Mutating a minibinder against a clostridial DUF2442 protein

Our target is a DUF2442 domain-containing protein from Clostridia, or possibly one domain of it: MIHMVPRPKEVKALEDYCLQVFFENGETKIYDMSALLEMPFYSKLKNKSLFNTVKVKDITLEWATGQDICPDELYNNSRSF

We start from this 70-residue minibinder: QIFSDEIYEEIRRYLREEVGNPGSISLRTFMRIVNEVLKEFGEPPIFSESLISRVRRDVLRVMEEEARRQ

Here is the predicted structure of the unmutated complex.
Amino acid sequence: MIHMVPRPKEVKALEDYCLQVFFENGETKIYDMSALLEMPFYSKLKNKSLFNTVKVKDITLEWATGQDICPDELYNNSRSF
Amino acid sequence: QIFSDEIYEEIRRYLREEVGNPGSISLRTFMRIVNEVLKEFGEPPIFSESLISRVRRDVLRVMEEEARRQ
């Protein structure tokens, strides 16, 4: 498919502000939130109870406080598990 | 151009200084940010996804050009 990356189907918050992301194509990758968490838009997610609210919503990951990350960023800038 | 230069400059400032990585957020989140900026300038909100997508493309194009001139 043109320009389409695999979509996330499951996510687990890890202890080191990383996300283990399970993609629909069977891949599992680790996305490191550390740099984004230093930015004001994401910084409240340093609170672990908030960070742990992350869920798959449609094609993105979303936190209960309204922040999201699009699938292109997740897939293209994660490392293999 | 859909908005004044000052509005586009504020959108770019927000993405650079508050978000960090403009590629990380969804189009829907980008629309919310644009509408918050519009409110600050006393302008009505925009709800058309096609229009917001064009705004995003134009904003990112300028930000990418600025990054290359570093």
């Amino acid at each position: 498919m043109i320009h389409m990356v695999p979509r996330p189907k499951e996510v687990k918050a890890l202890e080191d502000y990383c996300l283990q992301v399970f993609f629909e194509n069977g891949e599992t990758k680790i996305y490191d939130m550390s740099a984004l968490l230093e930015m004001p838009f994401y910084s409240k997610l340093k609170n672990k109870s908030l960070f742990n609210t992350v869920k798959v919503k449609d094609i993105t990951l979303e936190w209960a406080t309204g922040q999201d990350i699009c699938p292109d960023e997740l897939y293209n800038n994660s490392r293999s598990f | 151009q859909i908005f004044s230069d000052e509005i586009y400059e504020e959108i770019r400032r927000y993405l650079r200084e508050e978000v960090g990585n403009p590629g990380s957020i969804s189009l829907r989140t980008f629309m919310r940010i644009v509408n918050e900026v519009l409110k600050e300038f006393g302008e009505p909100p925009i709800f058309s996804e096609s229009l917001i997508s064009r705004v995003r493309r134009d904003v990112l194009r300028v930000m990418e050009e600025e990054a290359r001139r570093q």

All the structures and binding effects here are computed predictions, and none is an experimental measurement.

In the first round we make E17G+E18N+S24D in the binder, and the modelled interaction gets much weaker. In the parent, meaning the best design so far, E17 grazes target M39 and P40, while E18 rests on P40 and shares a backbone hydrogen bond with target F41. Binder S24 lies against target L36, hydrogen-bonds to Y42 and pairs backbones with C70. The variant cannot be placed reliably, and we cannot tell which mutation is responsible.

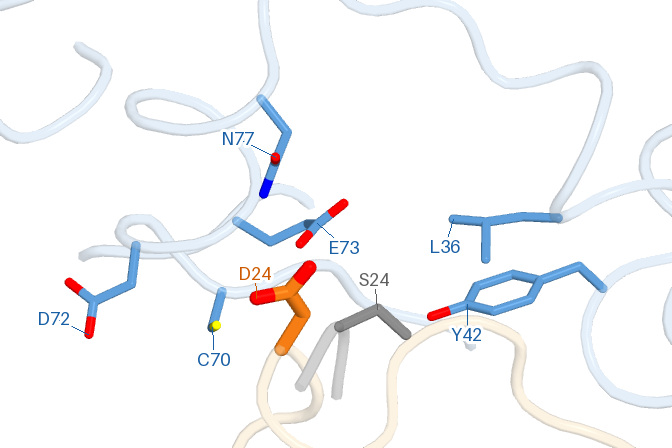
S24D, overlaid on the parent's pose near target L36, Y42 and C70, with the old side chain gray, the new one orange and target residues blue. Only one of the repeated predictions is pictured each time, with dashes for its possible hydrogen bonds; the text follows the consensus of the predictions, so the two can differ.

Back on the starting design, E18D alone is predicted to be strongly deleterious. Aspartate keeps the charge and is one carbon shorter. It still sits against target P40 and keeps the backbone bond to F41, so the contacts do not explain the loss.

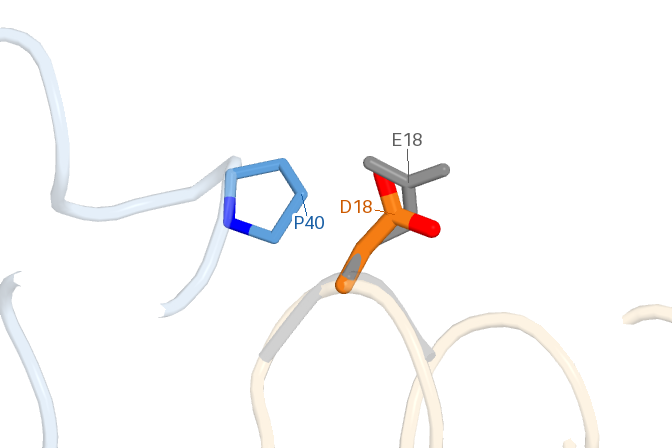
E18D beside target P40.

Next comes E18D+N21K+S26H, which is computed to be very unfavorable. Besides repeating the aspartate, it replaces binder N21, which hydrogen-bonds to target E73, and S26, which bonds to target D68 through both backbone and side chain. No dependable pose emerges, and E18D could account for much of the damage.

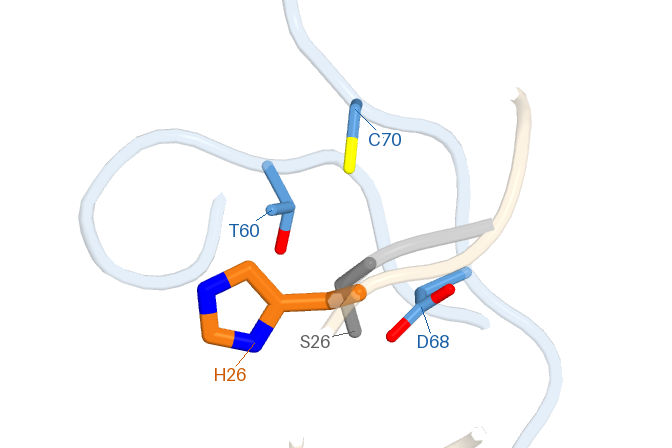
S26H with target T60, D68 and C70.

Round four, I25L, is predicted to weaken binding sharply. This binder loop residue leans on target F41 both before and after. Leucine only moves the branch point of the side chain, so we might infer that shape matters here, although the contacts show no difference.

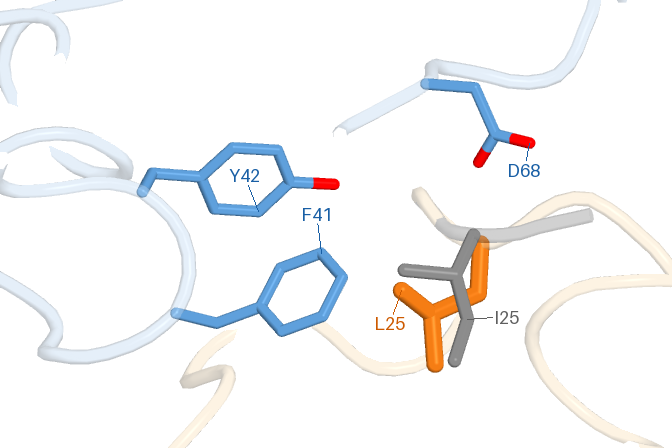
I25L near target F41, Y42 and D68.

With V19M, in the binder's first helix, the modelled interaction becomes far weaker. The valine also presses against target F41, and the methionine variant finds no convincing placement. Perhaps a long side chain cannot fit where the compact one did.

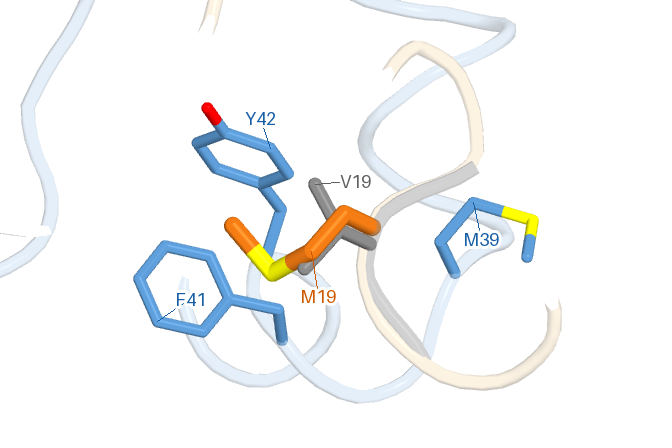
V19M, overlaid on the parent's pose, with target M39, F41 and Y42.

Y14M+E18D+R32M is predicted to be very harmful. In the parent, binder Y14 brushes target F41, and R32, on the second helix, hydrogen-bonds to the backbone of target G66. A methionine side chain cannot donate that bond. But the variant's pose is uncertain and E18D is present again, so we cannot judge either methionine.

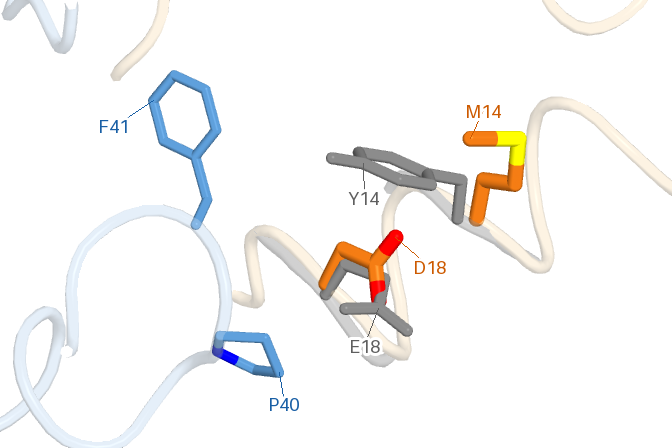
E18D and Y14M beside target P40 and F41.

In round seven, N21S is computed to be unfavorable. The binder's loop asparagine reaches target E73 with a hydrogen bond, whereas serine only skims target L36. The shorter side chain seems to give up a polar contact for little in return.

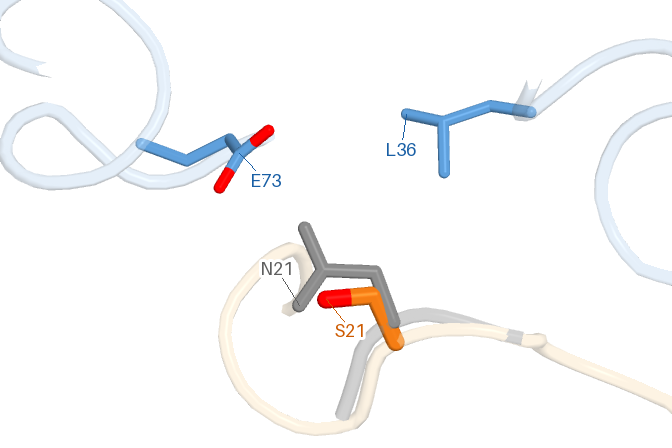
N21S with target L36 and E73.

Now we take S26H by itself, and it is predicted to weaken binding greatly. Serine offers both its backbone and its small hydroxyl to target D68, a common way to hold a carboxylate. With histidine there is no trustworthy pose, possibly because the ring cannot reproduce that geometry.

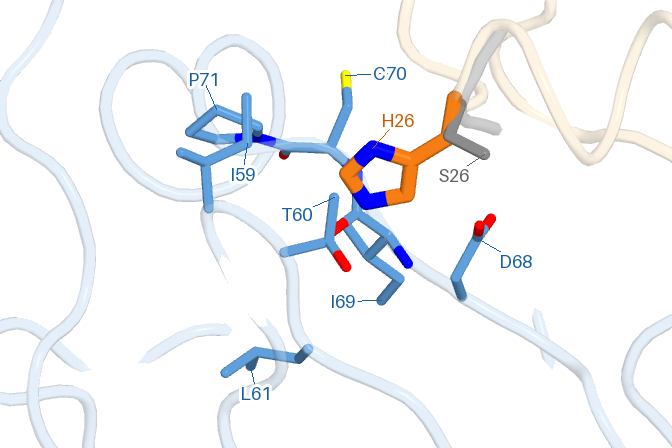
S26H, overlaid on the parent's pose, among target I59, T60, D68 and P71.

Round nine is I2P+S24I+I25V, and the modelled interaction gets stronger. Binder I24 keeps the backbone bond to target C70 and the contact with L36, and it packs against Y42 where serine made a hydrogen bond. Binder V25 stays on target F41, position 2 has no lasting target contact either way, and binder N21 loses its bond to target E73. A hydrophobic side chain beside a leucine and a tyrosine is a plausible source of the gain, but no variant isolates it. All three mutations go forward as the new parent.

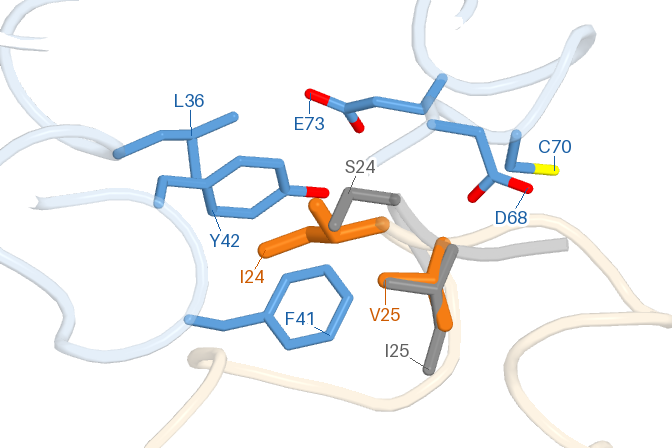
S24I and I25V with target L36, F41, Y42 and C70.

On this parent, E18L is predicted to be deleterious. Leucine preserves the backbone bond to target F41 but no longer rests on P40. Binder I24 picks up a contact with target E73, which apparently does not compensate.

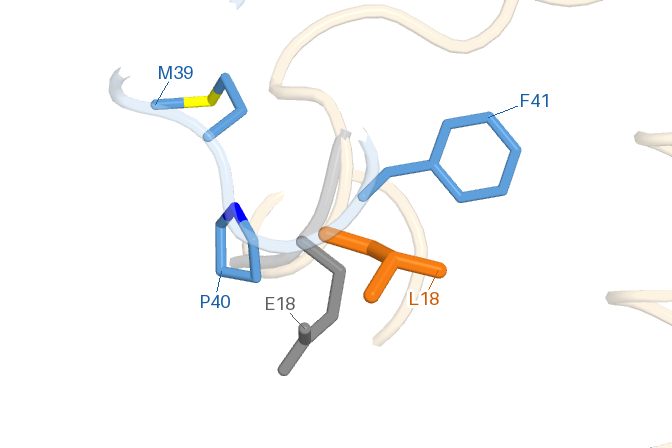
E18L near target M39, P40 and F41.

S26F is computed to be highly unfavorable. The ring spreads over target I59, T60, D68 and P71, the backbone bond to D68 survives, and binder R28 gains a salt bridge to target D58. What disappears is the hydroxyl's bond to D68. Together with the histidine result, this suggests that a small, well-placed donor is worth more here than added surface.

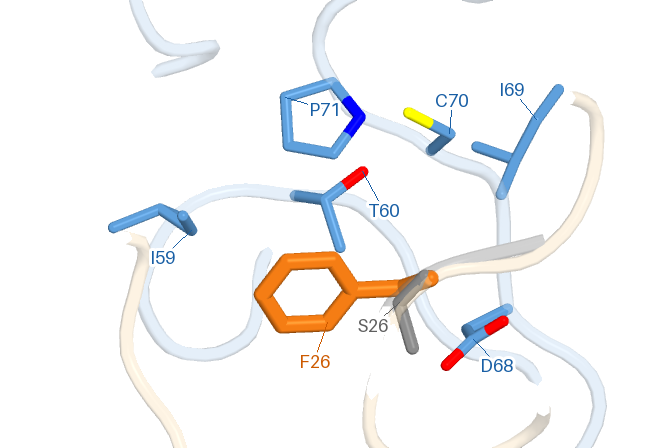
S26F among target I59, T60, D68 and P71.

In round twelve, E18N is predicted to strengthen binding. Asparagine holds the same contacts as glutamate, on target P40 and the F41 backbone, so they do not explain the gain. One reading is that the site prefers a neutral residue that still meets P40: aspartate has similar size but is charged, and leucine is neutral but loses the proline. Notice that E18N was also in the first round's losing combination, so a group can hide a useful member. We carry it into the parent.

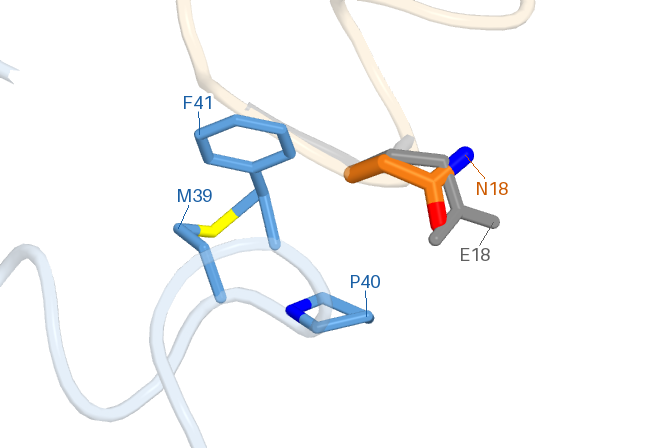
E18N beside target M39, P40 and F41.

With G23H+R28K+S53E, the modelled interaction gets weaker. Binder position 23 only brushes target C70 and E73 either way, and position 53 makes no stable target contact. The visible change is at binder R28, whose salt bridge with target E62 gives way to a lysine near the like-charged target K57. That repulsion may contribute, though it is not tested alone.

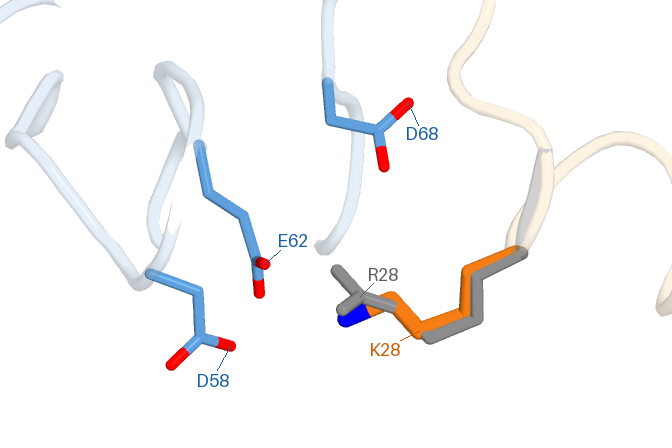
R28K with target D58, E62 and D68.

L27D, in the second helix, is predicted to be harmful. Neither residue holds a contact with the target, yet binder V25 comes off target F41 while I24 gains a contact with target E73. The leucine may support the neighboring binding loop in a way a charged residue cannot.

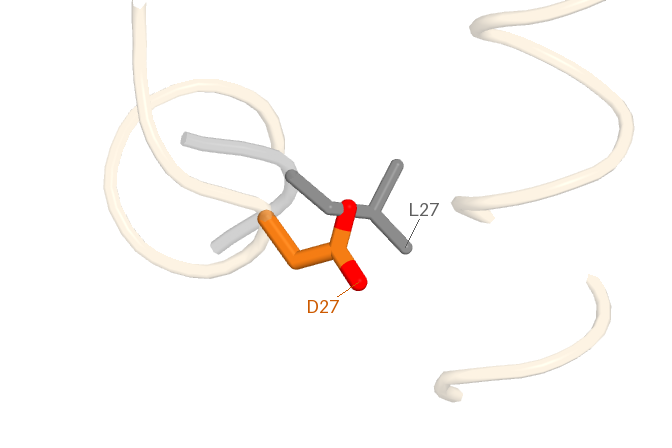
L27D, with no target residue close enough to draw.

Y14P+R28P+R56M is predicted to be severely deleterious. The parent's R28 pairs with target E62, while its Y14 and R56 lightly touch target F41 and C70, respectively. We get no reliable pose for the variant. Both prolines fall in helices, where their missing amide hydrogen could disturb the fold, and the salt-bridging side chain is gone too.

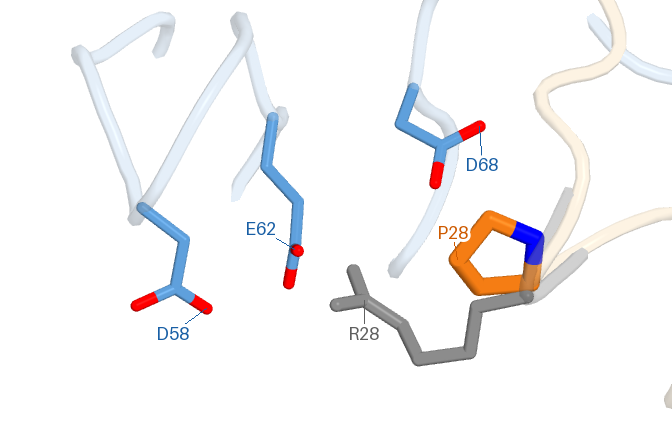
R28P, overlaid on the parent's pose, near target D58, E62 and D68.

Round sixteen, E17I+N18L+R28K, makes the modelled interaction much weaker. Binder I17 only grazes target P40. L18 again keeps the backbone bond to target F41 and loses P40, and binder I24 again meets target E73. This time K28 retains the salt bridge to target E62, so lysine does not always break it. The lost packing echoes E18L, but we cannot divide the blame.

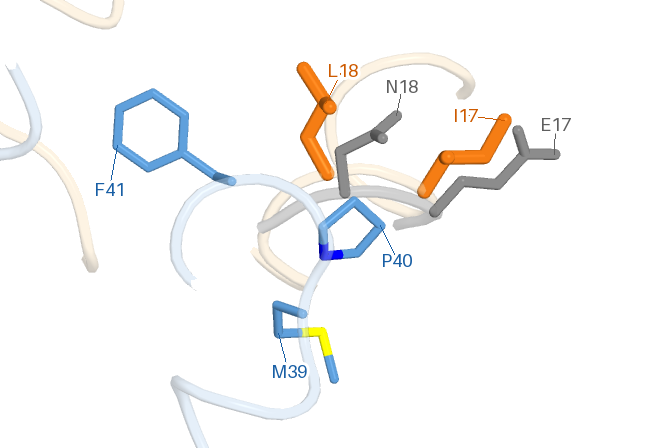
N18L and E17I with target M39, P40 and F41.

S53E on its own is computed to be unfavorable. This third-helix position has no persistent target contact before or after, so the contacts offer no reason. It does caution us against blaming round thirteen wholly on the lysine.

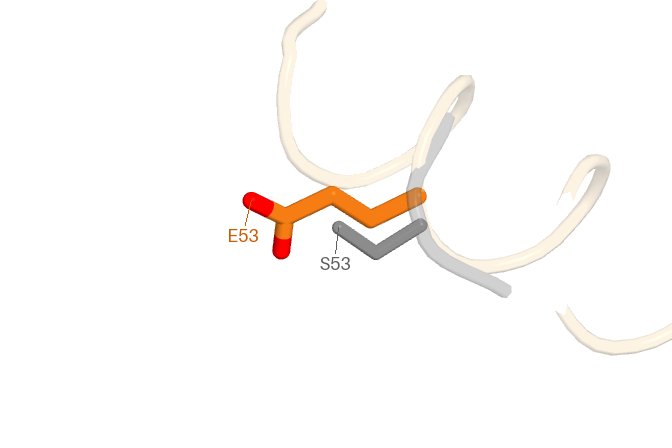
S53E, with no target residue near enough to show.

Y14V is predicted to weaken binding. The tyrosine's light touch on target F41 vanishes with valine, while binder I24 gains a contact with target E73. The ring may help enclose F41, or valine may simply suit the first helix less well.

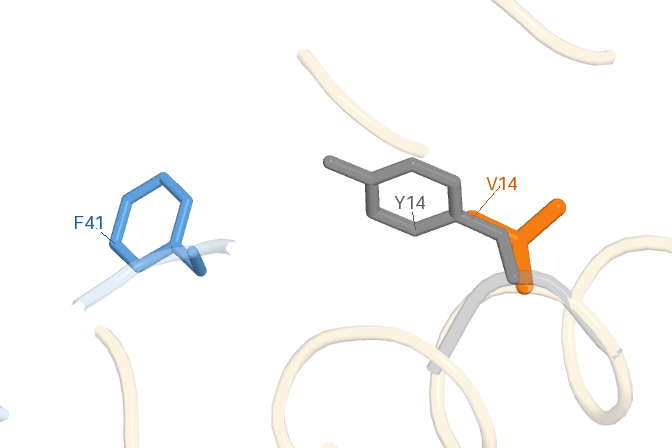
Y14V near target F41.

Our best design overall is therefore the one from round twelve, carrying I2P+E18N+S24I+I25V. It has a confidently modelled interface and is predicted to bind more strongly than the start. Here is its sequence: QPFSDEIYEEIRRYLRENVGNPGIVSLRTFMRIVNEVLKEFGEPPIFSESLISRVRRDVLRVMEEEARRQ

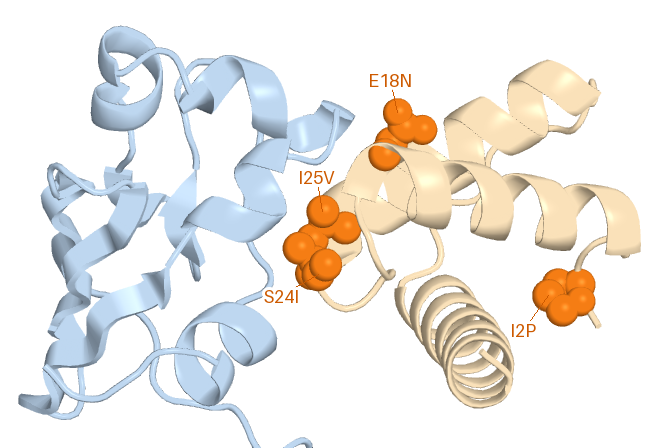
The whole final complex, with the target pale blue, the binder pale orange and side chains that differ from the start as orange spheres.

So what does this target want? The predictions favor compact, branched side chains around target F41, supplied by binder V19, V25 and T29. They favor asparagine at binder 18, lying on target P40 and pairing backbones with F41. At binder 24, the favored combination has isoleucine against target L36 and Y42, with a backbone bond to C70. The target's acidic residues call for polar partners: the hydroxyls of binder S26 and T29 for D68, and binder R28 for E62.

The predictions argue against rings at binder 26, methionine at 19, leucine at 25, and aspartate or leucine at 18, and, less directly, against prolines in the helices. They also favor keeping binder Y14, L27 and S53, even though these touch the target little or not at all.